Antibody Fv substitutions against the bacterial chaperone DnaJ

This site on the molecular chaperone DnaJ posed a problem of mixed chemistry. Its largely helical surface interleaved arginines, lysines and acidic side chains with nonpolar patches, so an antibody had to cover the greasy parts without stranding the charges beside them. All structures and outcomes below are a structural model's predictions, plausible but untested by experiment.

Target sequence: MGKYEEITKARKVLGLKEVATLQDIKNRYRELLKEWHPDLSNDNKEIRREKTVEIISAYRALMDYCEQYRFSFSKEEVEKYISPEEMWAKRFGRDPIWGNYSDDEQDEGI

Starting Fv: VH: EVQLVESGGGLVQPGGSLRLSCAASGFNLSNGIIHWVRQAPGKGLEWVAAINAEDGFTYYADSVKGRFTISADTSKNTAYLQMNSLRAEDTAVYYCSREDIITGSLVWGQGTLVTVSS VL: DIQMTQSPSSLSASVGDRVTITCRASQDISKWLAWYQQKPGKAPKLLIYSATTLQSGVPSRFSGSRSGTDFTLTISSLQPEDFATYYCQQLADFRGTFGQGTKVEIK

Backbone model:
């Protein structure tokens, strides 16, 4: 029961690609619950409960992974997510020769 | 420091209604599952209802479906159980508990007594 | 519904005995099972969550284990304060159903 195998099983249950946002995980979880929630249909209630257990377990595994994840806040890592517009502004708009500024803190666009 | 406090129990006649509250302090309900669990005198624990406070999905035991409604107000950090068409067999101590979805850990309240009697 | 079959319904044991209580789920519930101790007139006290994780403040003589759909609560050396009723609760589908309980009496 390796961590990779556990996470991969959970990811596939939710139908997620190998990269996903936290919101993608939540959206897939909610979509699957809307489809399989046992109180939404009288058909196949036992199968629906089994699916619900599987979906919830997968969701819990992925959310636990995300909760423990160590995000890097290094300049190198953060700058991977600069928009082209911000990149342009940093090089030409705010340089002392070309107008160099400290950017305002922008919320992450993710 | 972490607490759940139930309130709203009391004596009510058959066919009556009662609303229970479950107020949380020291933690946030928004990513938990809130359960109502009851225990009739001398009996075991019986699960009654649950709500996922984040998405609003609700779950009911067959014995209360259609009569009881669980809800949550995350801005007040409080869950509710609206009990309608009460019957003598609904007489019990009602507990709320909160399950952490990620860890599976739980916090329980101390219970509130509901008596349904003529 | 997921059925939790708890056994035995009651037992008598002496101080110092090893006590084992089992719950069997009617389907796979993963690790999503909790064990409780309840004394008369009190709310249930969480002992074990996620099948095997000991709740903070619970004595280490309590342990939980899982084999497939079979779950076990073990008290390695029974103490006088362990006289109580014990319940399992499955939490796999948020419907939170309980076993019927096991009353442990000190002989």
């Amino acid at each position: 029961m390796g961590k990779y195998e556990e996470i991969t099983k959970a990811r596939k249950v939710l139908g997620l690609k190998e990269v996903a946002t936290l919101q993608d995980i939540k959206n897939r979880y909610r979509e699957l619950l809307k489809e399989w929630h046992p109180d939404l249909s009288n058909d196949n209630k036992e199968i629906r409960r089994e699916k619900t257990v599987e979906i919830i377990s997968a969701y819990r595994a992925l959310m636990d992974y995300c909760e423990q994840y160590r995000f890097s806040f290094s300049k190198e890592e953060v700058e991977k997510y600069i928009s082209p517009e911000e990149m342009w502004a940093k090089r030409f708009g705010r340089d002392p020769i070309w107008g160099n500024y400290s950017d305002d803190e922008q919320d992450e666009g993710i | 420091e972490v607490q759940l406090v139930e309130s709203g129990g009391g004596l009510v006649q058959p066919g009556g209604s009662l609303r229970l509250s479950c107020a949380a302090s020291g933690f946030n309900l928004s990513n938990g599952i809130i359960h109502w669990v009851r225990q009739a005198p001398g009996k075991g624990l019986e699960w009654v209802a649950a709500i996922n406070a984040e998405d609003g999905f609700t779950y009911y035991a067959d014995s209360v479906k259609g009569r009881f409604t669980i809800s949550a107000d995350t801005s007040k950090n409080t869950a509710y159980l609206q009990m309608n068409s009460l019957r003598a067999e609904d007489t019990a101590v009602y507990y709320c508990s909160r399950e952490d979805i990620i860890t599976g850990s739980l916090v329980w309240g101390q219970g509130t007594l509901v008596t349904v009697s003529s | 519904d997921i059925q939790m079959t708890q056994s035995p319904s009651s037992l008598s044991a002496s101080v110092g005995d090893r006590v084992t209580i089992t719950c069997r789920a009617s389907q796979d519930i993963s690790k999503w099972l909790a064990w409780y101790q309840q004394k008369p007139g009190k709310a249930p006290k969480l002992l074990i969550y996620s099948a095997t994780t000991l709740q903070s403040g619970v004595p280490s003589r309590f342990s939980g284990s899982r084999s497939g759909t079979d779950f076990t609560l073990t008290i390695s050396s029974l103490q006088p304060e362990d006289f109580a009723t014990y319940y399992c609760q499955q939490l796999a589908d948020f419907r939170g159903t309980f076993g019927q309980g096991t009353k442990v009496e000190i002989k």

Numbering runs sequentially along each chain, not by an antibody scheme. Antibody residues are marked heavy or light, and all others belong to the target. Each design was built on the incumbent, the best design up to that point, and compared with it.

Design 1. Heavy p.Glu99Leu + light p.Asp28Glu replaced a CDR-H3 glutamate that formed a salt bridge with Arg60 and a CDR-L1 aspartate that grazed Val53. The model suggested that the pair lowered affinity. No reliable pose emerged. Leucine cannot pair with arginine's charge, making the lost bridge the likelier cause, although neither substitution was tested alone.

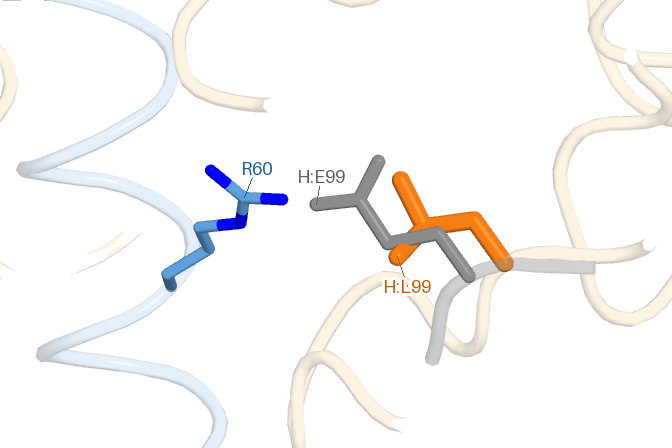
Heavy p.Glu99Leu beside Arg60, with the old side chain gray, the new one orange and target residues blue. Throughout, dashed lines are the polar contacts of just the one model drawn; the text follows the consensus of the predictions, so the two can differ.

Design 2. In heavy p.Ile102Glu + light p.Ala92Tyr, the isoleucine had rested against Met63 and Asp64, and the alanine against Val53. Versus the incumbent, this was probably a far weaker binder. Its placement was uncertain. Glutamate may have been repelled by Asp64, and tyrosine may have been too large for the alanine's space.

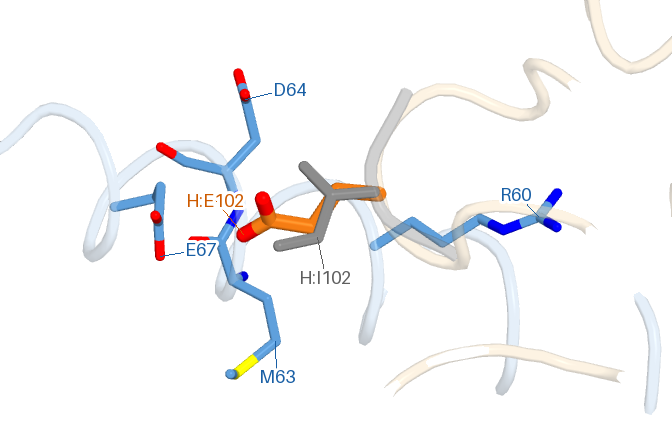
Heavy p.Ile102Glu, overlaid on the earlier design's pose, with Arg60, Met63, Asp64 and Glu67.

Design 3. Heavy p.Tyr59Asn + heavy p.Asp100Asn changed a CDR-H2 tyrosine lying against His37 and an aspartate with no consistent target contact. The predicted result was a sharp deterioration in binding. The complex could not be modelled confidently. Losing the ring against histidine could explain this, as could disturbing CDR-H3 by neutralizing its aspartate.

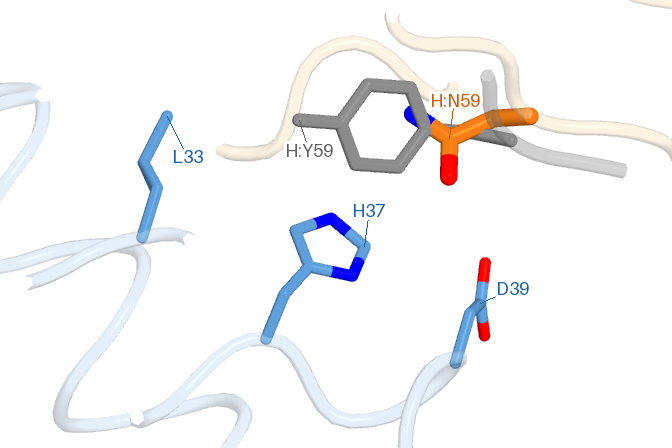
Heavy p.Tyr59Asn with Leu33, His37 and Asp39.

Design 4. Heavy p.Glu99Asn + light p.Leu91Trp altered Arg60's salt-bridge partner and a leucine that only brushed the same arginine. The model classed the pair as strongly affinity-reducing. It found no dependable pose. Asparagine is polar but uncharged, so it probably could not stand in for glutamate, and tryptophan may have added crowding.

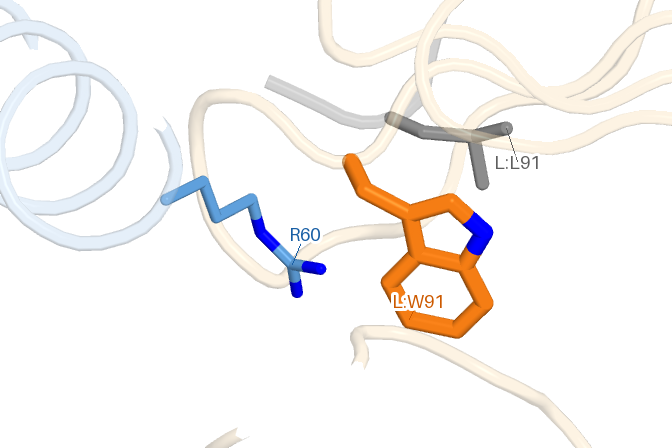
Light p.Leu91Trp next to Arg60.

Design 5. Heavy p.Ile101Trp + light p.Phe94Trp enlarged two nonpolar residues. The isoleucine had contacted target Tyr59 and Arg60, with a backbone hydrogen bond to the latter, while the phenylalanine covered Ile56. The model put affinity far lower than before. With no trustworthy pose, the cause was unclear, but two indole rings may have overfilled the interface.

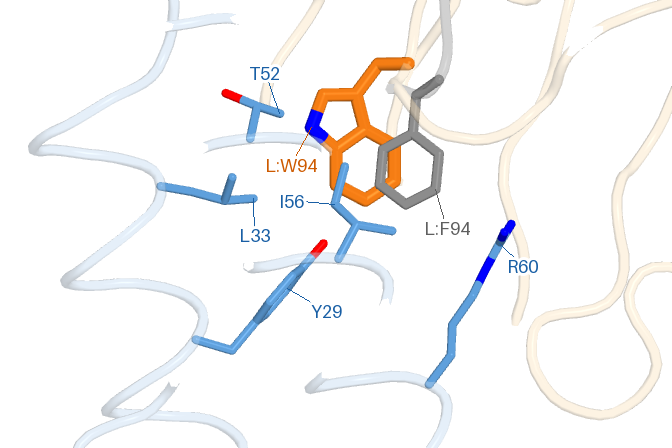
Light p.Phe94Trp, superimposed on the earlier design's pose, with Tyr29, Leu33, Thr52, Ile56 and Arg60.

Design 6. Heavy p.Glu54Tyr + heavy p.Phe57Val replaced a glutamate bridging Lys26 and Arg30 and a ring lying across Leu33, Lys34 and His37. Against the incumbent, the variant was probably much the weaker binder. No convincing pose formed. CDR-H2 had given up both a complementary charge and a broad nonpolar surface, and either loss could have mattered.

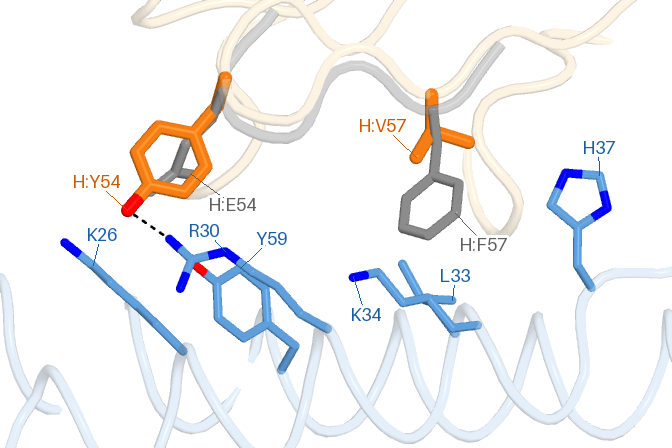
Heavy p.Glu54Tyr + heavy p.Phe57Val with target Lys26, Arg30, Leu33, Lys34, His37 and Tyr59.

Design 7. Heavy p.Asn52Ser + light p.Arg95Glu changed an asparagine that skimmed Tyr29 and a CDR-L3 arginine close to the equally positive Arg49. The upshot was a predicted improvement in binding. The serine made no lasting contact, while the glutamate formed a salt bridge with Arg49. Relieving repulsion was the likely benefit, though it was not isolated. Both substitutions were carried forward.

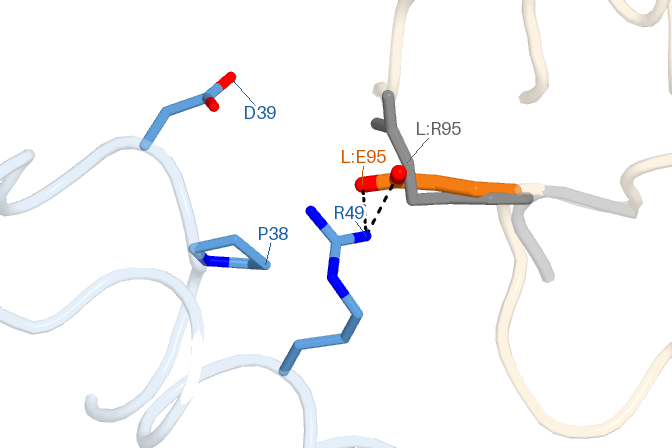
Light p.Arg95Glu with Pro38, Asp39 and Arg49.

Design 8. Heavy p.Glu99Phe + heavy p.Ile102Leu exchanged the glutamate paired with Arg60 and the isoleucine on Met63 and Asp64. The predicted effect was heavily affinity-reducing. The pose was unresolved. As in designs 1 and 4, Arg60 had lost its counter-charge, although leucine's different branching may also have fitted poorly.

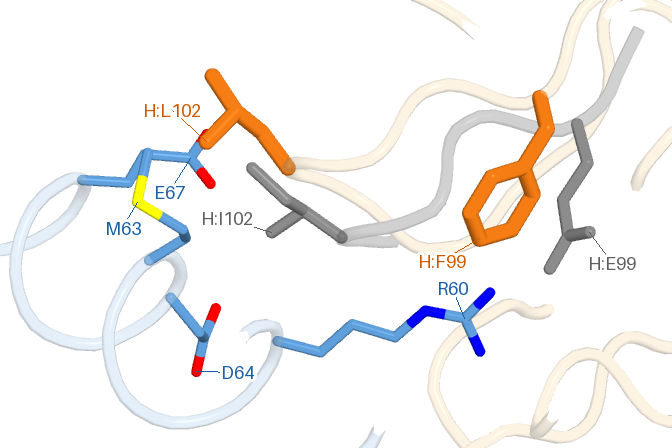
Heavy p.Ile102Leu + heavy p.Glu99Phe with Arg60, Met63, Asp64 and Glu67.

Design 9. Heavy p.Gly104Thr + heavy p.Leu106Thr changed two CDR-H3 residues that had no stable contact with the target. The model suggested higher affinity than before. Heavy Thr104 now leaned on Arg60, while heavy Thr106 made no steady contact. Light Trp32 gained a hydrogen bond to Ser57, heavy Ile101 shifted its packing from Ile56 and Arg60 toward target Tyr59, and light Phe94 left Leu33. The loop may have settled into a better shape. Both threonines were kept.

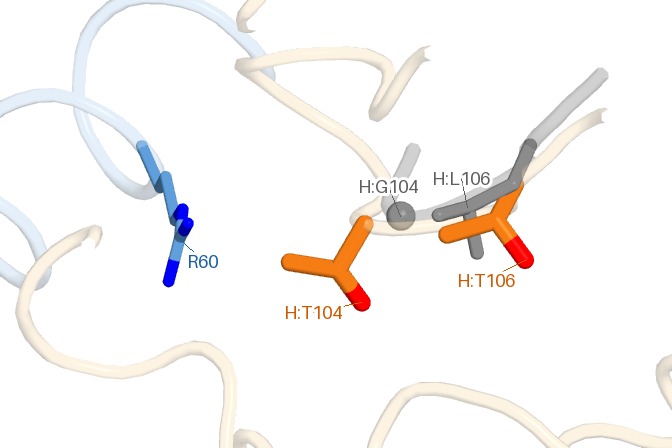
Heavy p.Gly104Thr + heavy p.Leu106Thr with Arg60.

Design 10. In light p.Ser30Tyr + light p.Asp93Ile, the serine had just reached Ser57, and the aspartate had lain loosely near Arg49, Thr52, Val53 and Ile56. Compared with the incumbent, this was probably the stronger binder. The tyrosine covered Val53 and Ser57, and the isoleucine fitted against Arg49, Thr52 and Val53. Light Gln27 gained a hydrogen bond to Arg49 and heavy Phe57 a contact with His37, while light Glu95 lost its salt bridge. Burying the nonpolar patch around Val53 plausibly outweighed that loss. This became the incumbent.

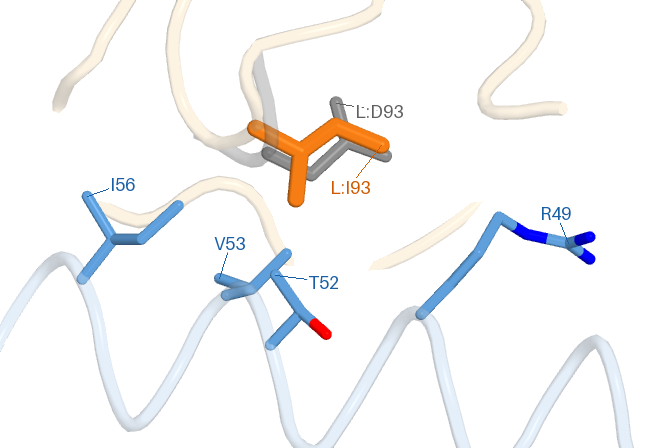
Light p.Asp93Ile with Arg49, Thr52, Val53 and Ile56.

Design 11. Light p.Ile29Leu + light p.Ala92Val altered an isoleucine at the edge of Val53 and the alanine pressed against it. In the prediction, binding deteriorated greatly. The valine still met Val53, but the leucine did not. Light Glu95 regained its bridge and new hydrogen bonds reached Glu6 and Glu46, yet heavy-chain contacts with His37, Pro38 and Arg60 disappeared. Extra bulk at light position 92 may have nudged the Fv out of register.

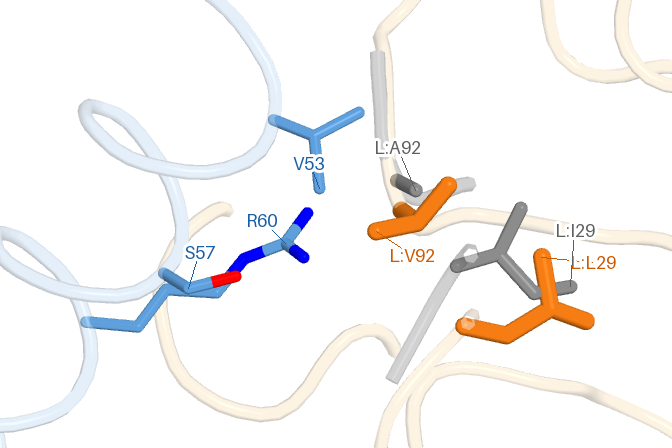
Light p.Ala92Val + light p.Ile29Leu with Val53, Ser57 and Arg60.

Design 12. Heavy p.Asp55Phe + light p.Leu91Asn replaced an aspartate lying against Arg30 and a leucine whose backbone hydrogen-bonded to Arg60. The computed classification was affinity-reducing. The new ring contacted Tyr29 and Arg30, and the backbone bond survived. Light Phe94 regained Leu33, while heavy Phe57 lost His37. Removing an acid near Arg30, or making the light-chain side chain polar, may have cost more than the ring added.

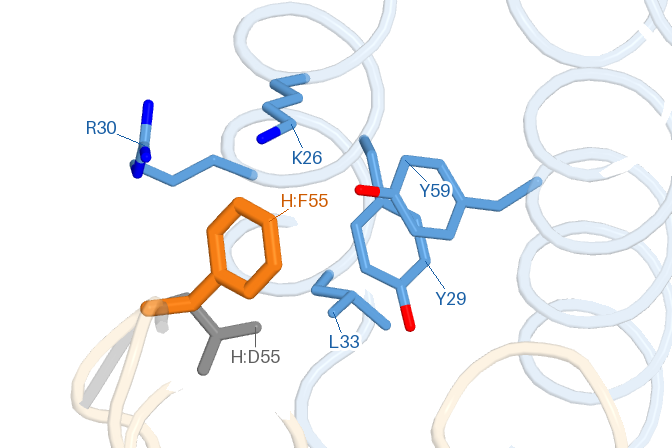
Heavy p.Asp55Phe with target Lys26, Tyr29, Arg30, Leu33 and Tyr59.

Design 13. Heavy p.Ile101Phe + light p.Leu91Val changed two residues with backbone hydrogen bonds to Arg60, the isoleucine also touching target Tyr59. The model indicated that affinity fell. Both bonds persisted, the phenylalanine spread over target Tyr29, Ile56, Tyr59 and Arg60, and light Ile93 reached Ile56. These richer contacts did not explain the decline.

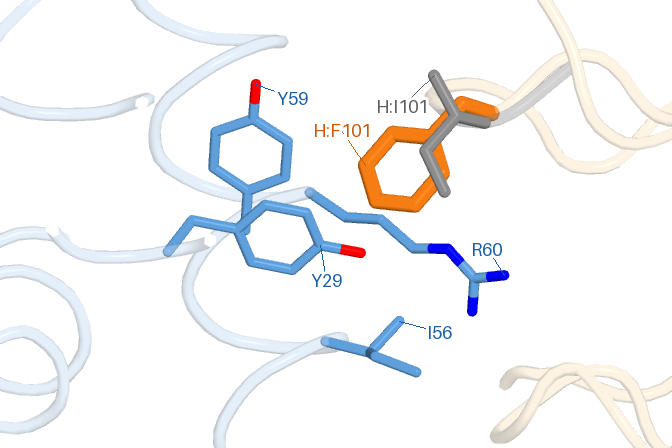
Heavy p.Ile101Phe with target Tyr29, Ile56, Tyr59 and Arg60.

Design 14. In light p.Trp32Tyr + light p.Ala92Leu, the tryptophan had hydrogen-bonded to Ser57 and lain against it and Arg60, while the alanine sat on Val53. Relative to the incumbent, this was probably a far poorer binder. It could not be placed with confidence. Tyrosine may not have reproduced the indole's reach, and leucine may have crowded Val53.

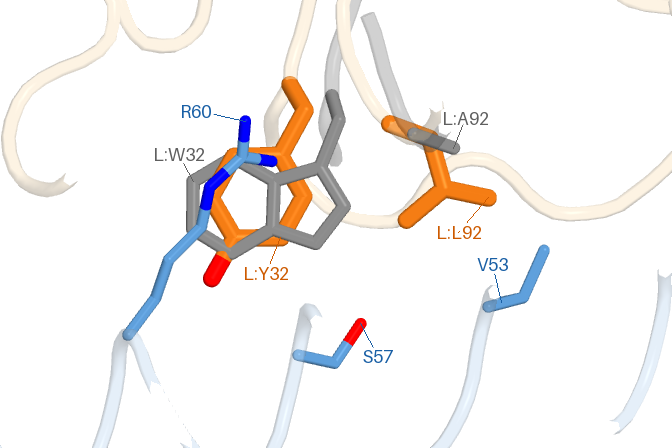
Light p.Ala92Leu + light p.Trp32Tyr with Val53, Ser57 and Arg60.

Design 15. Heavy p.Thr104Ala + light p.Asp28Pro replaced the threonine on Arg60 and the aspartate grazing Val53. Predicted binding held roughly steady, and the incumbent stayed. The alanine scarcely reached Arg60, and the proline remained marginal. Light Glu95 took over from light Gln27 at Arg49, and heavy Tyr59 lost Pro38. Unless the changes offset each other, the threonine's contact probably contributed little to design 9's gain.

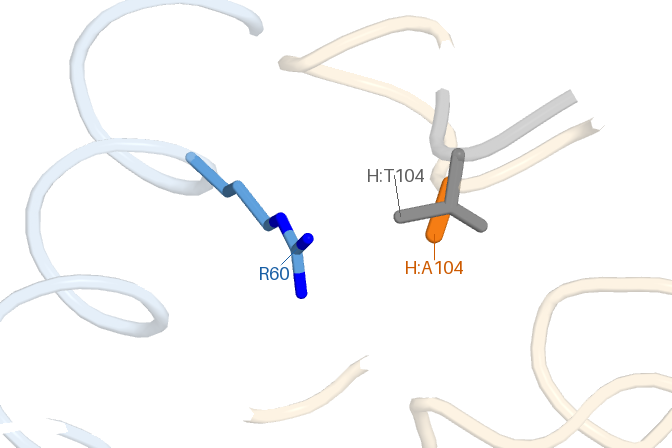
Heavy p.Thr104Ala beside Arg60.

Design 16. Light p.Tyr30Leu + light p.Ala92Val changed the tyrosine covering Val53 and Ser57 and the alanine touching Val53. The model placed the pair in the affinity-reducing class. The valine kept its contact, but the leucine only brushed Ser57. Hydrogen bonds from light Gln27 and light Trp32 vanished, as did heavy Phe57's contact with His37. Lost aromatic coverage and crowding at light position 92 were both plausible causes.

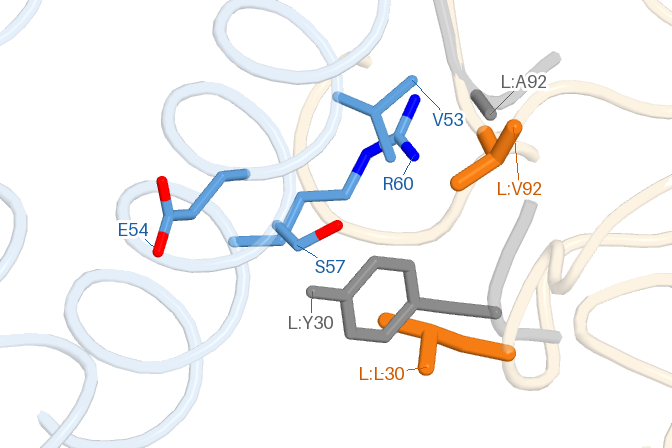
Light p.Ala92Val + light p.Tyr30Leu with target Val53, Glu54, Ser57 and Arg60.

Design 10 was the best overall, with a confidently modelled interface and far better predicted binding than the start. It carried heavy p.Asn52Ser + p.Gly104Thr + p.Leu106Thr and light p.Ser30Tyr + p.Asp93Ile + p.Arg95Glu.

Final Fv: VH: EVQLVESGGGLVQPGGSLRLSCAASGFNLSNGIIHWVRQAPGKGLEWVAAISAEDGFTYYADSVKGRFTISADTSKNTAYLQMNSLRAEDTAVYYCSREDIITTSTVWGQGTLVTVSS VL: DIQMTQSPSSLSASVGDRVTITCRASQDIYKWLAWYQQKPGKAPKLLIYSATTLQSGVPSRFSGSRSGTDFTLTISSLQPEDFATYYCQQLAIFEGTFGQGTKVEIK

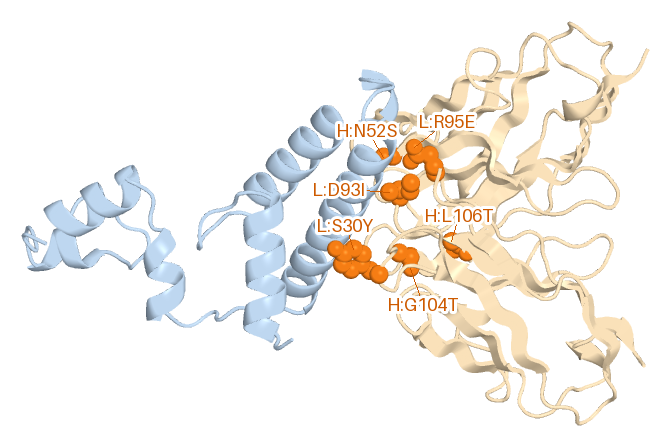
The whole final complex, with the target pale blue, the binder pale orange and side chains differing from the start as orange spheres.

Because substitutions came in pairs, preferences at single positions remained inferences. The predictions favored surrounding Arg60 with an acid at heavy 99, tryptophan at light 32 and backbone hydrogen bonds from heavy Ile101 and light Leu91. Around Val53 and Ile56, they favored nonpolar cover from light Tyr30, light Ile93 and light Phe94, with light 92 kept as small as alanine. They also favored rings at heavy 57 and 59 against His37, isoleucine at heavy 102 against Met63, and acids at heavy 54 and 55 near Lys26 and Arg30.

They disfavored a positive charge at light 95 near Arg49, although a salt bridge there appeared dispensable. Every design that removed heavy Glu99, enlarged light Ala92, replaced light Leu91 or put an aromatic ring at heavy 101 was predicted to bind less well. Added bulk looked most useful where contact had been slight, and least useful where residues already fitted closely.